The target is the archaeal DNA-directed RNA polymerase subunit Rpo5.

Target sequence: MAKQKSVIKEHILLPEHVKLTDKEKEAVLKHYGIAQRQLPKIFKNDAAIAELDAKPGDIIKIIRNSPTAGQTIFYRGVTDV

Starting antibody Fv, numbered sequentially along each chain: VH: QVQLQESGPGLVAPSQSLSITCTVSGFSLTDYVVNWVRQPPGKGLEWLGMILVDGETHYNSALKSRLSISKDNSKSQVFLKMNSLHTDDTARYYCARNDFMFMAYWGQGTTLTVSS VL: DIVLTQSPASLSASVGETVTITCRASGNIDGYLAWYQQKQGKSPQLLVYYANQLADGVPSRFSGSGSGTQYSLKINSLQPDDFGSYYCQHNNLQLSTFGGGTKLEIK

All structures and outcomes here are computed predictions, and none has been measured in an assay.

For binding to the target, heavy-chain V53H is predicted to be harmful. The substitution replaces a small, branched hydrophobic side chain in CDR-H2 with a larger, polar ring. Neither the starting design nor this variant can be placed reliably on the target, so there are no contacts to explain the result. The starting design remains the baseline.

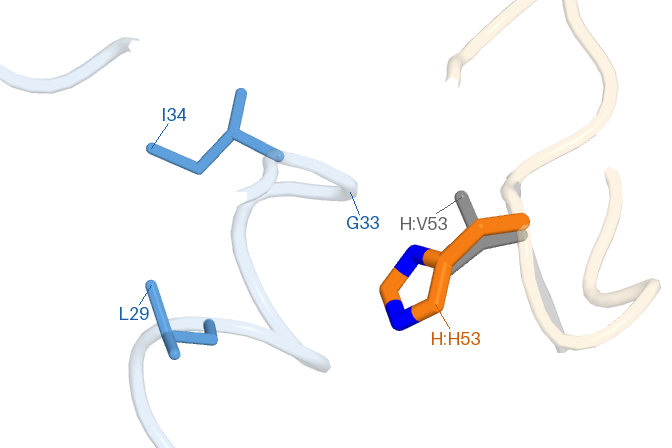
Heavy-chain V53H near target L29, G33 and I34, with the old binder laid onto the new pose, the old side chain in gray, the new one in orange and target residues in blue. Only one of the repeated predictions is pictured each time, with dashes for its possible hydrogen bonds; the text counts only contacts that most of the models share.

The binder bearing heavy-chain E56S is expected to engage the target about as tightly as the baseline does. Serine shortens this CDR-H2 side chain and removes its negative charge, but the binding mode is uncertain with either residue. E56 stays.

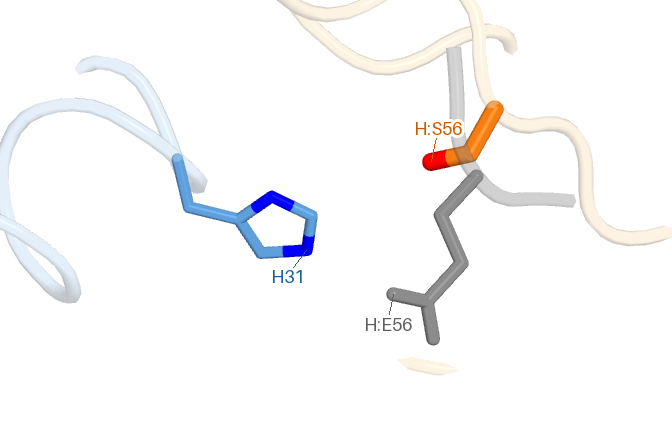
Heavy-chain E56S, shown with target H31.

The binder is changed by heavy-chain D31E/V53D, and what follows for predicted binding is impairment. An acidic side chain in CDR-H1 grows longer, and a hydrophobic one in CDR-H2 becomes acidic. With no dependable pose before or after, and neither substitution made alone, the cost cannot be assigned. Both are dropped.

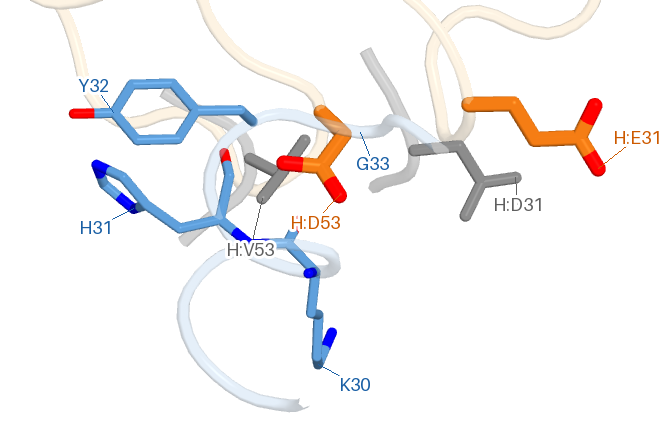
Heavy-chain D31E/V53D, shown with target K30, H31, Y32 and G33.

Binding is modelled for heavy-chain D54G with light-chain Y32K, a combination that hurts it. CDR-H2 loses a carboxylate and gains backbone freedom, while CDR-L1 trades an aromatic ring for a flexible, positively charged side chain. The complex remains too uncertain to show which matters, and the baseline is unchanged.

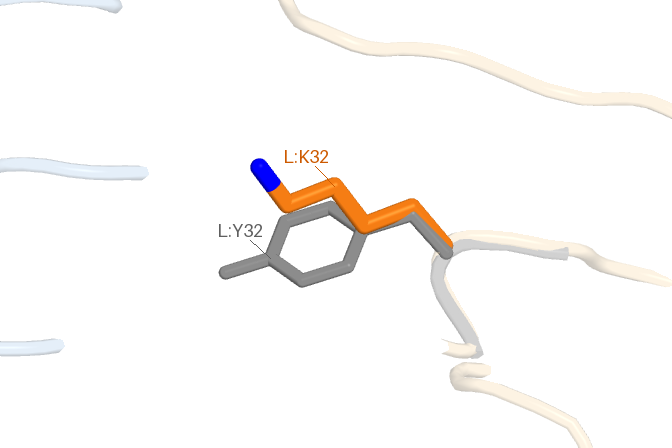
Light-chain Y32K, with the old binder laid onto the new pose and no target residue near enough to draw.

Light-chain Y32G is detrimental to predicted binding. Glycine removes this CDR-L1 side chain altogether, and again no reliable pose emerges. Since the substitution stands alone, it suggests that the tyrosine contributes something, whether a packing surface or support for the loop. The tyrosine is retained.

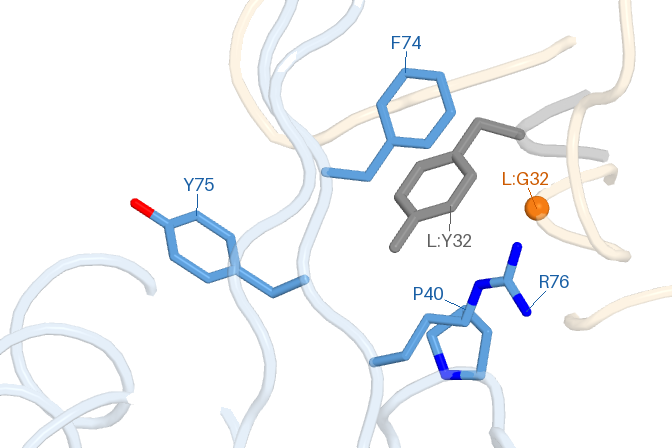
Light-chain Y32G, shown with target P40, F74, Y75 and R76.

The variant bearing light-chain G31D is predicted to engage the target more tightly than the baseline does. The binder now takes a well-defined pose, in which the new CDR-L1 aspartate forms a salt bridge with R76 on a target strand. Glycine has no side chain to offer the arginine, and pairing opposite charges plausibly helps fix the loop against this surface. This variant becomes the baseline.

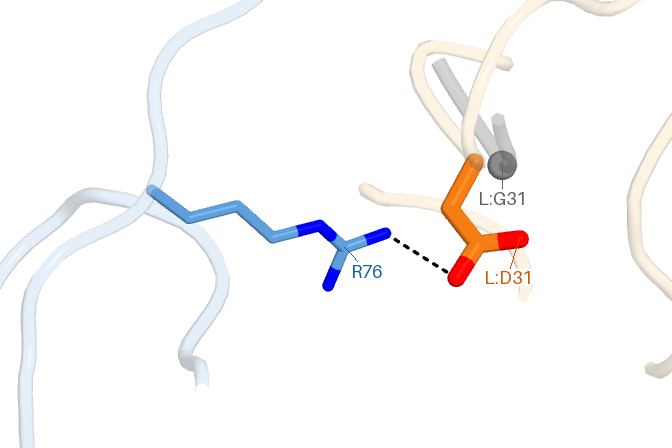
Light-chain G31D, shown with target R76.

Heavy-chain D54Q is introduced, and computed binding weakens. In the baseline, this CDR-H2 aspartate lies against H31 on a target helix and hydrogen-bonds to it. Glutamine loses that hold and only grazes target K30. The short, charged side chain appears to fit the histidine better than a longer, neutral amide does, and D54 stays.

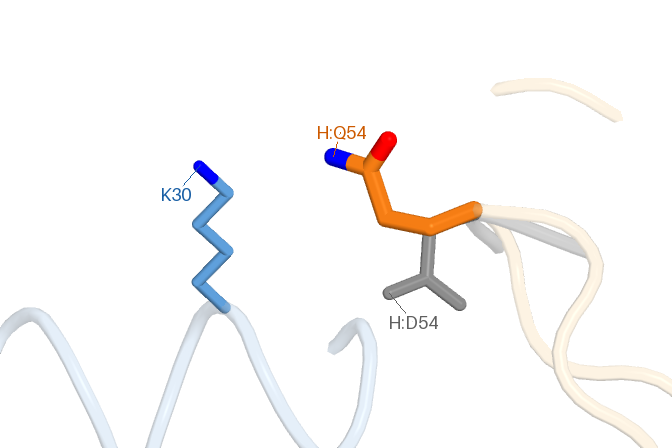
Heavy-chain D54Q near target K30, with the old binder laid onto the new pose.

Binding is computed for light-chain I29T/D30E, which helps it. In CDR-L1, residue 29 only brushes target F74, whether it is isoleucine or threonine. Light-chain D30 already forms salt bridges with target R64 and R76, rests on F74 and makes a backbone hydrogen bond to R76. Glutamate keeps these and adds packing against target I62 and R64. Elsewhere, heavy-chain M101 gains contact with target Y32, and light-chain N92 with target F74.

The extra methylene may let the side chain lie across the strands while its carboxylate still reaches the arginines, although this variant cannot separate the substitutions. Both enter the baseline.

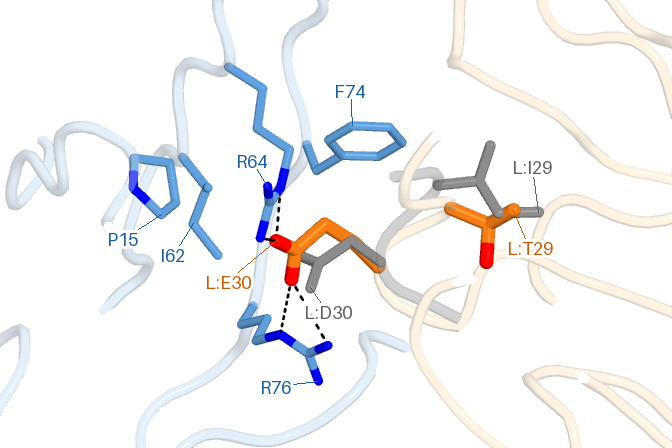
Light-chain I29T/D30E, shown with target P15, I62, R64, F74 and R76.

For binding to the target, heavy-chain L52H is predicted to be very harmful. The CDR-H2 leucine nestles against the rings of target H31 and Y32, and with histidine the binder no longer has a reliable pose. A flat, polar ring is probably a poor replacement for the aliphatic surface that fits this part of the helix. L52 is kept.

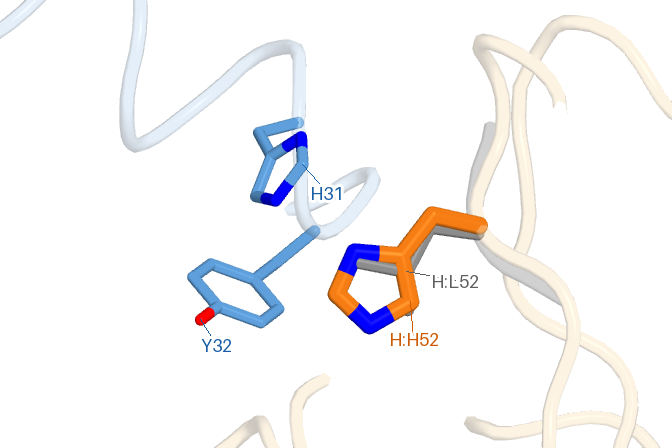
Heavy-chain L52H near target H31 and Y32, with the variant laid onto the earlier design's pose.

With light-chain D31Y, the binder is expected to hold the target less tightly than the baseline does. Tyrosine lies against target R76, but the salt bridge made by aspartate is gone, as is the backbone hydrogen bond from neighbouring light-chain E30 to the same arginine. Aromatic contact apparently cannot make up for charge pairing here. The baseline keeps its aspartate.

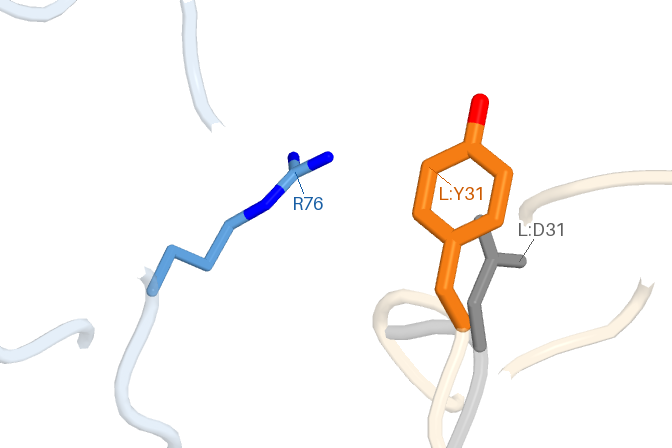
Light-chain D31Y, shown with target R76.

The binder is changed by heavy-chain F100D, with no net effect on predicted binding. The CDR-H3 phenylalanine rests against target Q38. Aspartate contacts target I34, A35 and Q38 and hydrogen-bonds to the A35 backbone. Meanwhile, heavy-chain M101 loses contact with target Y32, and light-chain Y50 loses its hydrogen bond to the target Q38 backbone. The local gains seem to be offset by these losses, and the substitution is not carried forward.

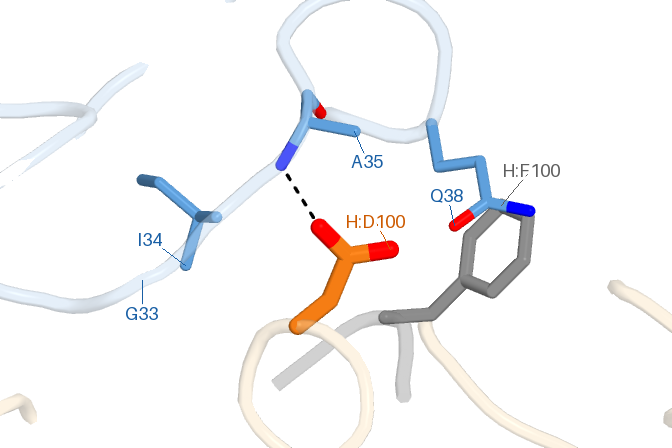
Heavy-chain F100D, shown with target G33, I34, A35 and Q38.

Heavy-chain V53T is evaluated and helps modelled binding. Valine simply leans on target H31, whereas threonine hydrogen-bonds to the backbone of target K30 and H31. Threonine has nearly the same branched shape, with a hydroxyl in place of a methyl, so it probably satisfies exposed backbone groups without disturbing CDR-H2. Polarity alone seems insufficient, since histidine, and aspartate in a paired substitution, fared poorly in the starting design. T53 joins the baseline.

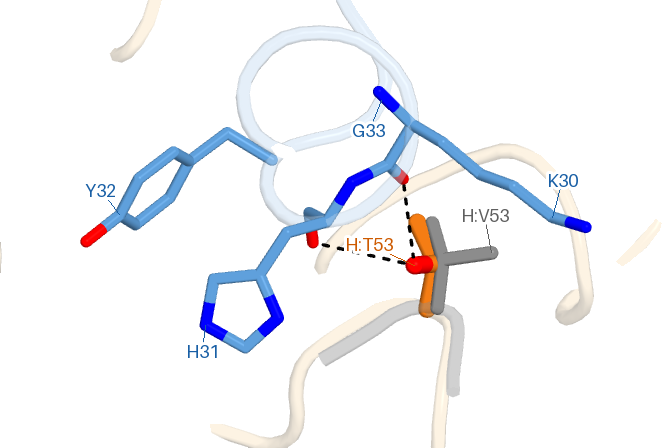
Heavy-chain V53T, shown with target K30, H31, Y32 and G33.

For predicted binding, heavy-chain D99G is beneficial. The CDR-H3 aspartate hydrogen-bonds to target Q38, while glycine makes no persistent contact with the target, so the contacts do not explain the gain. Glycine might relax the loop or spare the cost of partly burying a charge, but these are conjectures. G99 is carried forward.

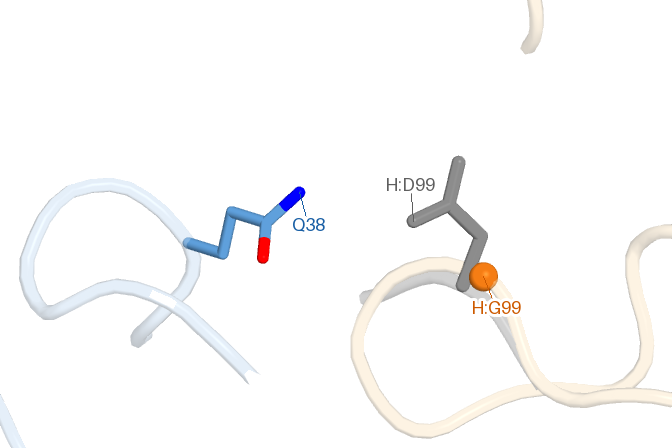
Heavy-chain D99G, shown with target Q38.

The binder bearing light-chain E30D is predicted to engage the target less tightly than the baseline does. Aspartate preserves the salt bridges with target R64 and R76, the contact with F74 and the backbone hydrogen bond to R76. It gives up the packing against target I62 and R64, and heavy-chain L52 also loses contact with target Y32. Because light-chain T29 stays in place, this reversal isolates residue 30 and suggests that length matters even at equal charge. E30 stays.

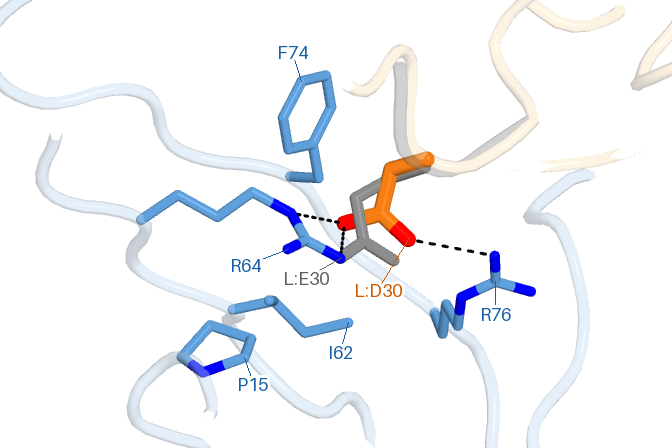
Light-chain E30D, shown with target P15, I62, R64, F74 and R76.

Heavy-chain M101E is introduced, and what follows for computed binding is severe impairment. The CDR-H3 methionine sits against target Y32 and I34, and with glutamate the complex can no longer be modelled with confidence. The likely reason is that an aromatic and aliphatic patch offers a carboxylate little to replace the water it must shed. The variant is discarded.

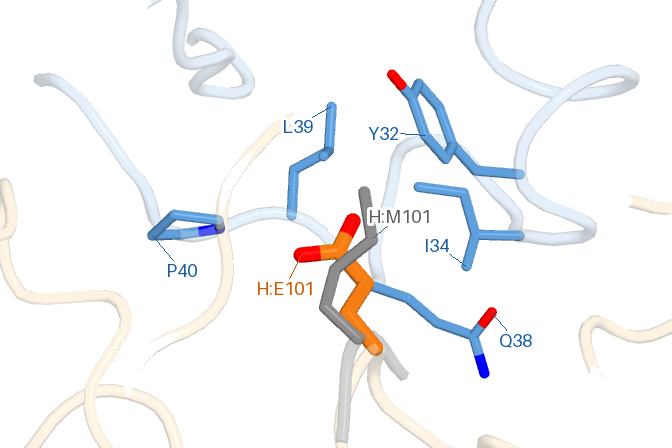
Heavy-chain M101E near target Y32, I34, Q38, L39 and P40, with the variant laid onto the earlier design's pose.

Binding is modelled for heavy-chain M101V, which hurts it. Valine still touches target I34 but no longer reaches target Y32. The penalty is milder than with glutamate, which suggests that a hydrophobic side chain preserves the pose, while the length of methionine is needed to span the patch. M101 stays.

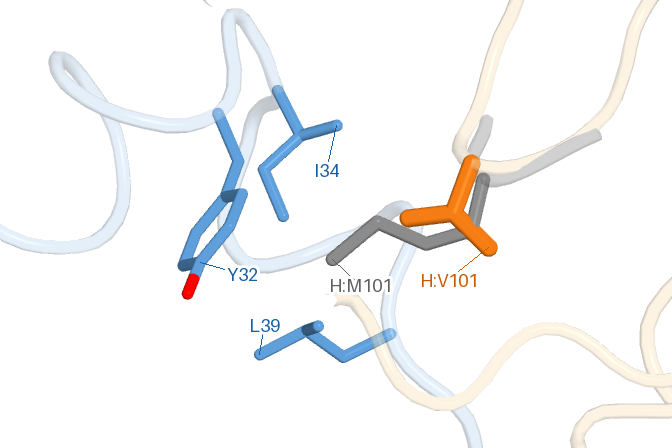
Heavy-chain M101V, shown with target Y32, I34 and L39.

Light-chain Y32R/N91D is strongly detrimental to predicted binding. In the baseline, the CDR-L1 tyrosine lies against target P40 and F74 and hydrogen-bonds to the target Y75 backbone, while N91 in CDR-L3 only skims F74. The variant has no dependable pose. Losing the ring and bringing a positive charge toward the target's arginines is a plausible cause, but the new aspartate could also contribute. Neither substitution is kept.

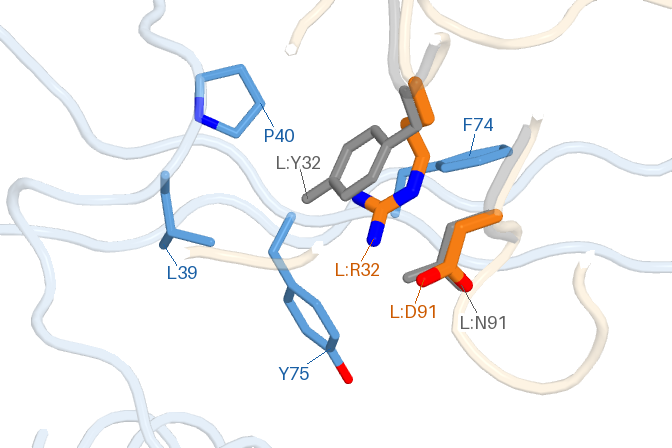
Light-chain Y32R/N91D near target L39, P40, F74 and Y75, with the variant laid onto the earlier design's pose.

The variant bearing light-chain N91F/L93I is expected to bind less tightly than the baseline does. In CDR-L3, residue 91 exchanges a marginal contact with target F74 for packing against target Y32. Isoleucine at 93 keeps the leucine's contacts with target Y32 and Y75, reaches I73 and adds a backbone hydrogen bond to target Y32. Light-chain N92 now meets target T72, and new backbone-to-backbone hydrogen bonds join heavy-chain T53 to target H31 and light-chain D1 to target A69.

These added contacts do not account for the decline, and neither substitution can be singled out. Strain in the loop is one possibility. The baseline is unchanged.

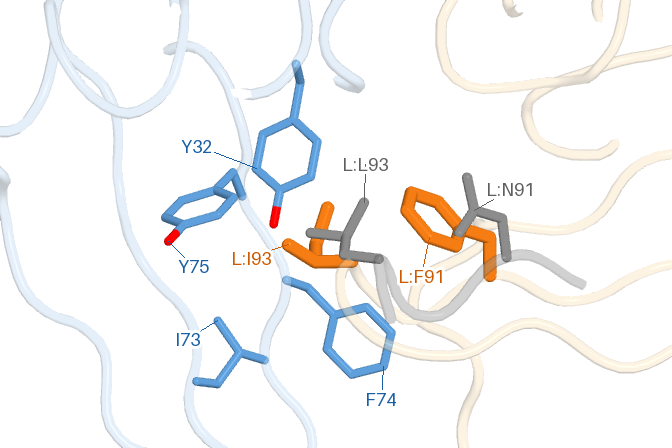
Light-chain N91F/L93I, shown with target Y32, I73, F74 and Y75.

The best design overall carries heavy-chain V53T/D99G and light-chain I29T/D30E/G31D. It is predicted to bind far better than the starting design, and its interface is modelled with confidence.

Final sequence: VH: QVQLQESGPGLVAPSQSLSITCTVSGFSLTDYVVNWVRQPPGKGLEWLGMILTDGETHYNSALKSRLSISKDNSKSQVFLKMNSLHTDDTARYYCARNGFMFMAYWGQGTTLTVSS VL: DIVLTQSPASLSASVGETVTITCRASGNTEDYLAWYQQKQGKSPQLLVYYANQLADGVPSRFSGSGSGTQYSLKINSLQPDDFGSYYCQHNNLQLSTFGGGTKLEIK

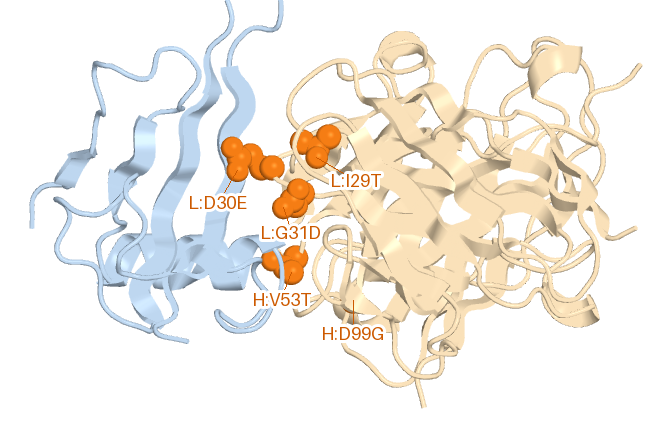
The whole final complex, with the target in pale blue, the binder in pale orange and the side chains that differ from the start as orange spheres.

The predictions favor a binder that meets the target's strands with acidic and aromatic residues from CDR-L1. Light-chain E30 pairs with target R64 and R76 and is long enough to lie against I62, while light-chain D31 also pairs with R76. Light-chain Y32 covers target P40 and F74 and hydrogen-bonds to the Y75 backbone. Around them, light-chain Y50 meets the target loop from Q38 to P40, and light-chain H90, N92 and L93 lie against the target's aromatic rings.

At the target helix and the adjoining loop, the predictions favor hydrophobic packing bordered by short polar side chains. Heavy-chain L52 offers an aliphatic surface to target H31 and Y32, and the long, nonpolar heavy-chain M101 spans target Y32 and I34. Heavy-chain T53 supplies a hydroxyl for the target backbone, and D54 a carboxylate for target H31. Glycine is preferred to aspartate at heavy-chain 99, while heavy-chain 100 accepted phenylalanine or aspartate.

The substitutions to avoid, by these predictions, are those that put histidine at heavy-chain 52 or a negative charge at heavy-chain 101, shorten heavy-chain M101 or light-chain E30, remove the acid from light-chain D31 or heavy-chain D54, or take the ring from light-chain Y32. Added contacts alone are an unreliable guide, so each substitution is best judged by its predicted effect on the whole interface.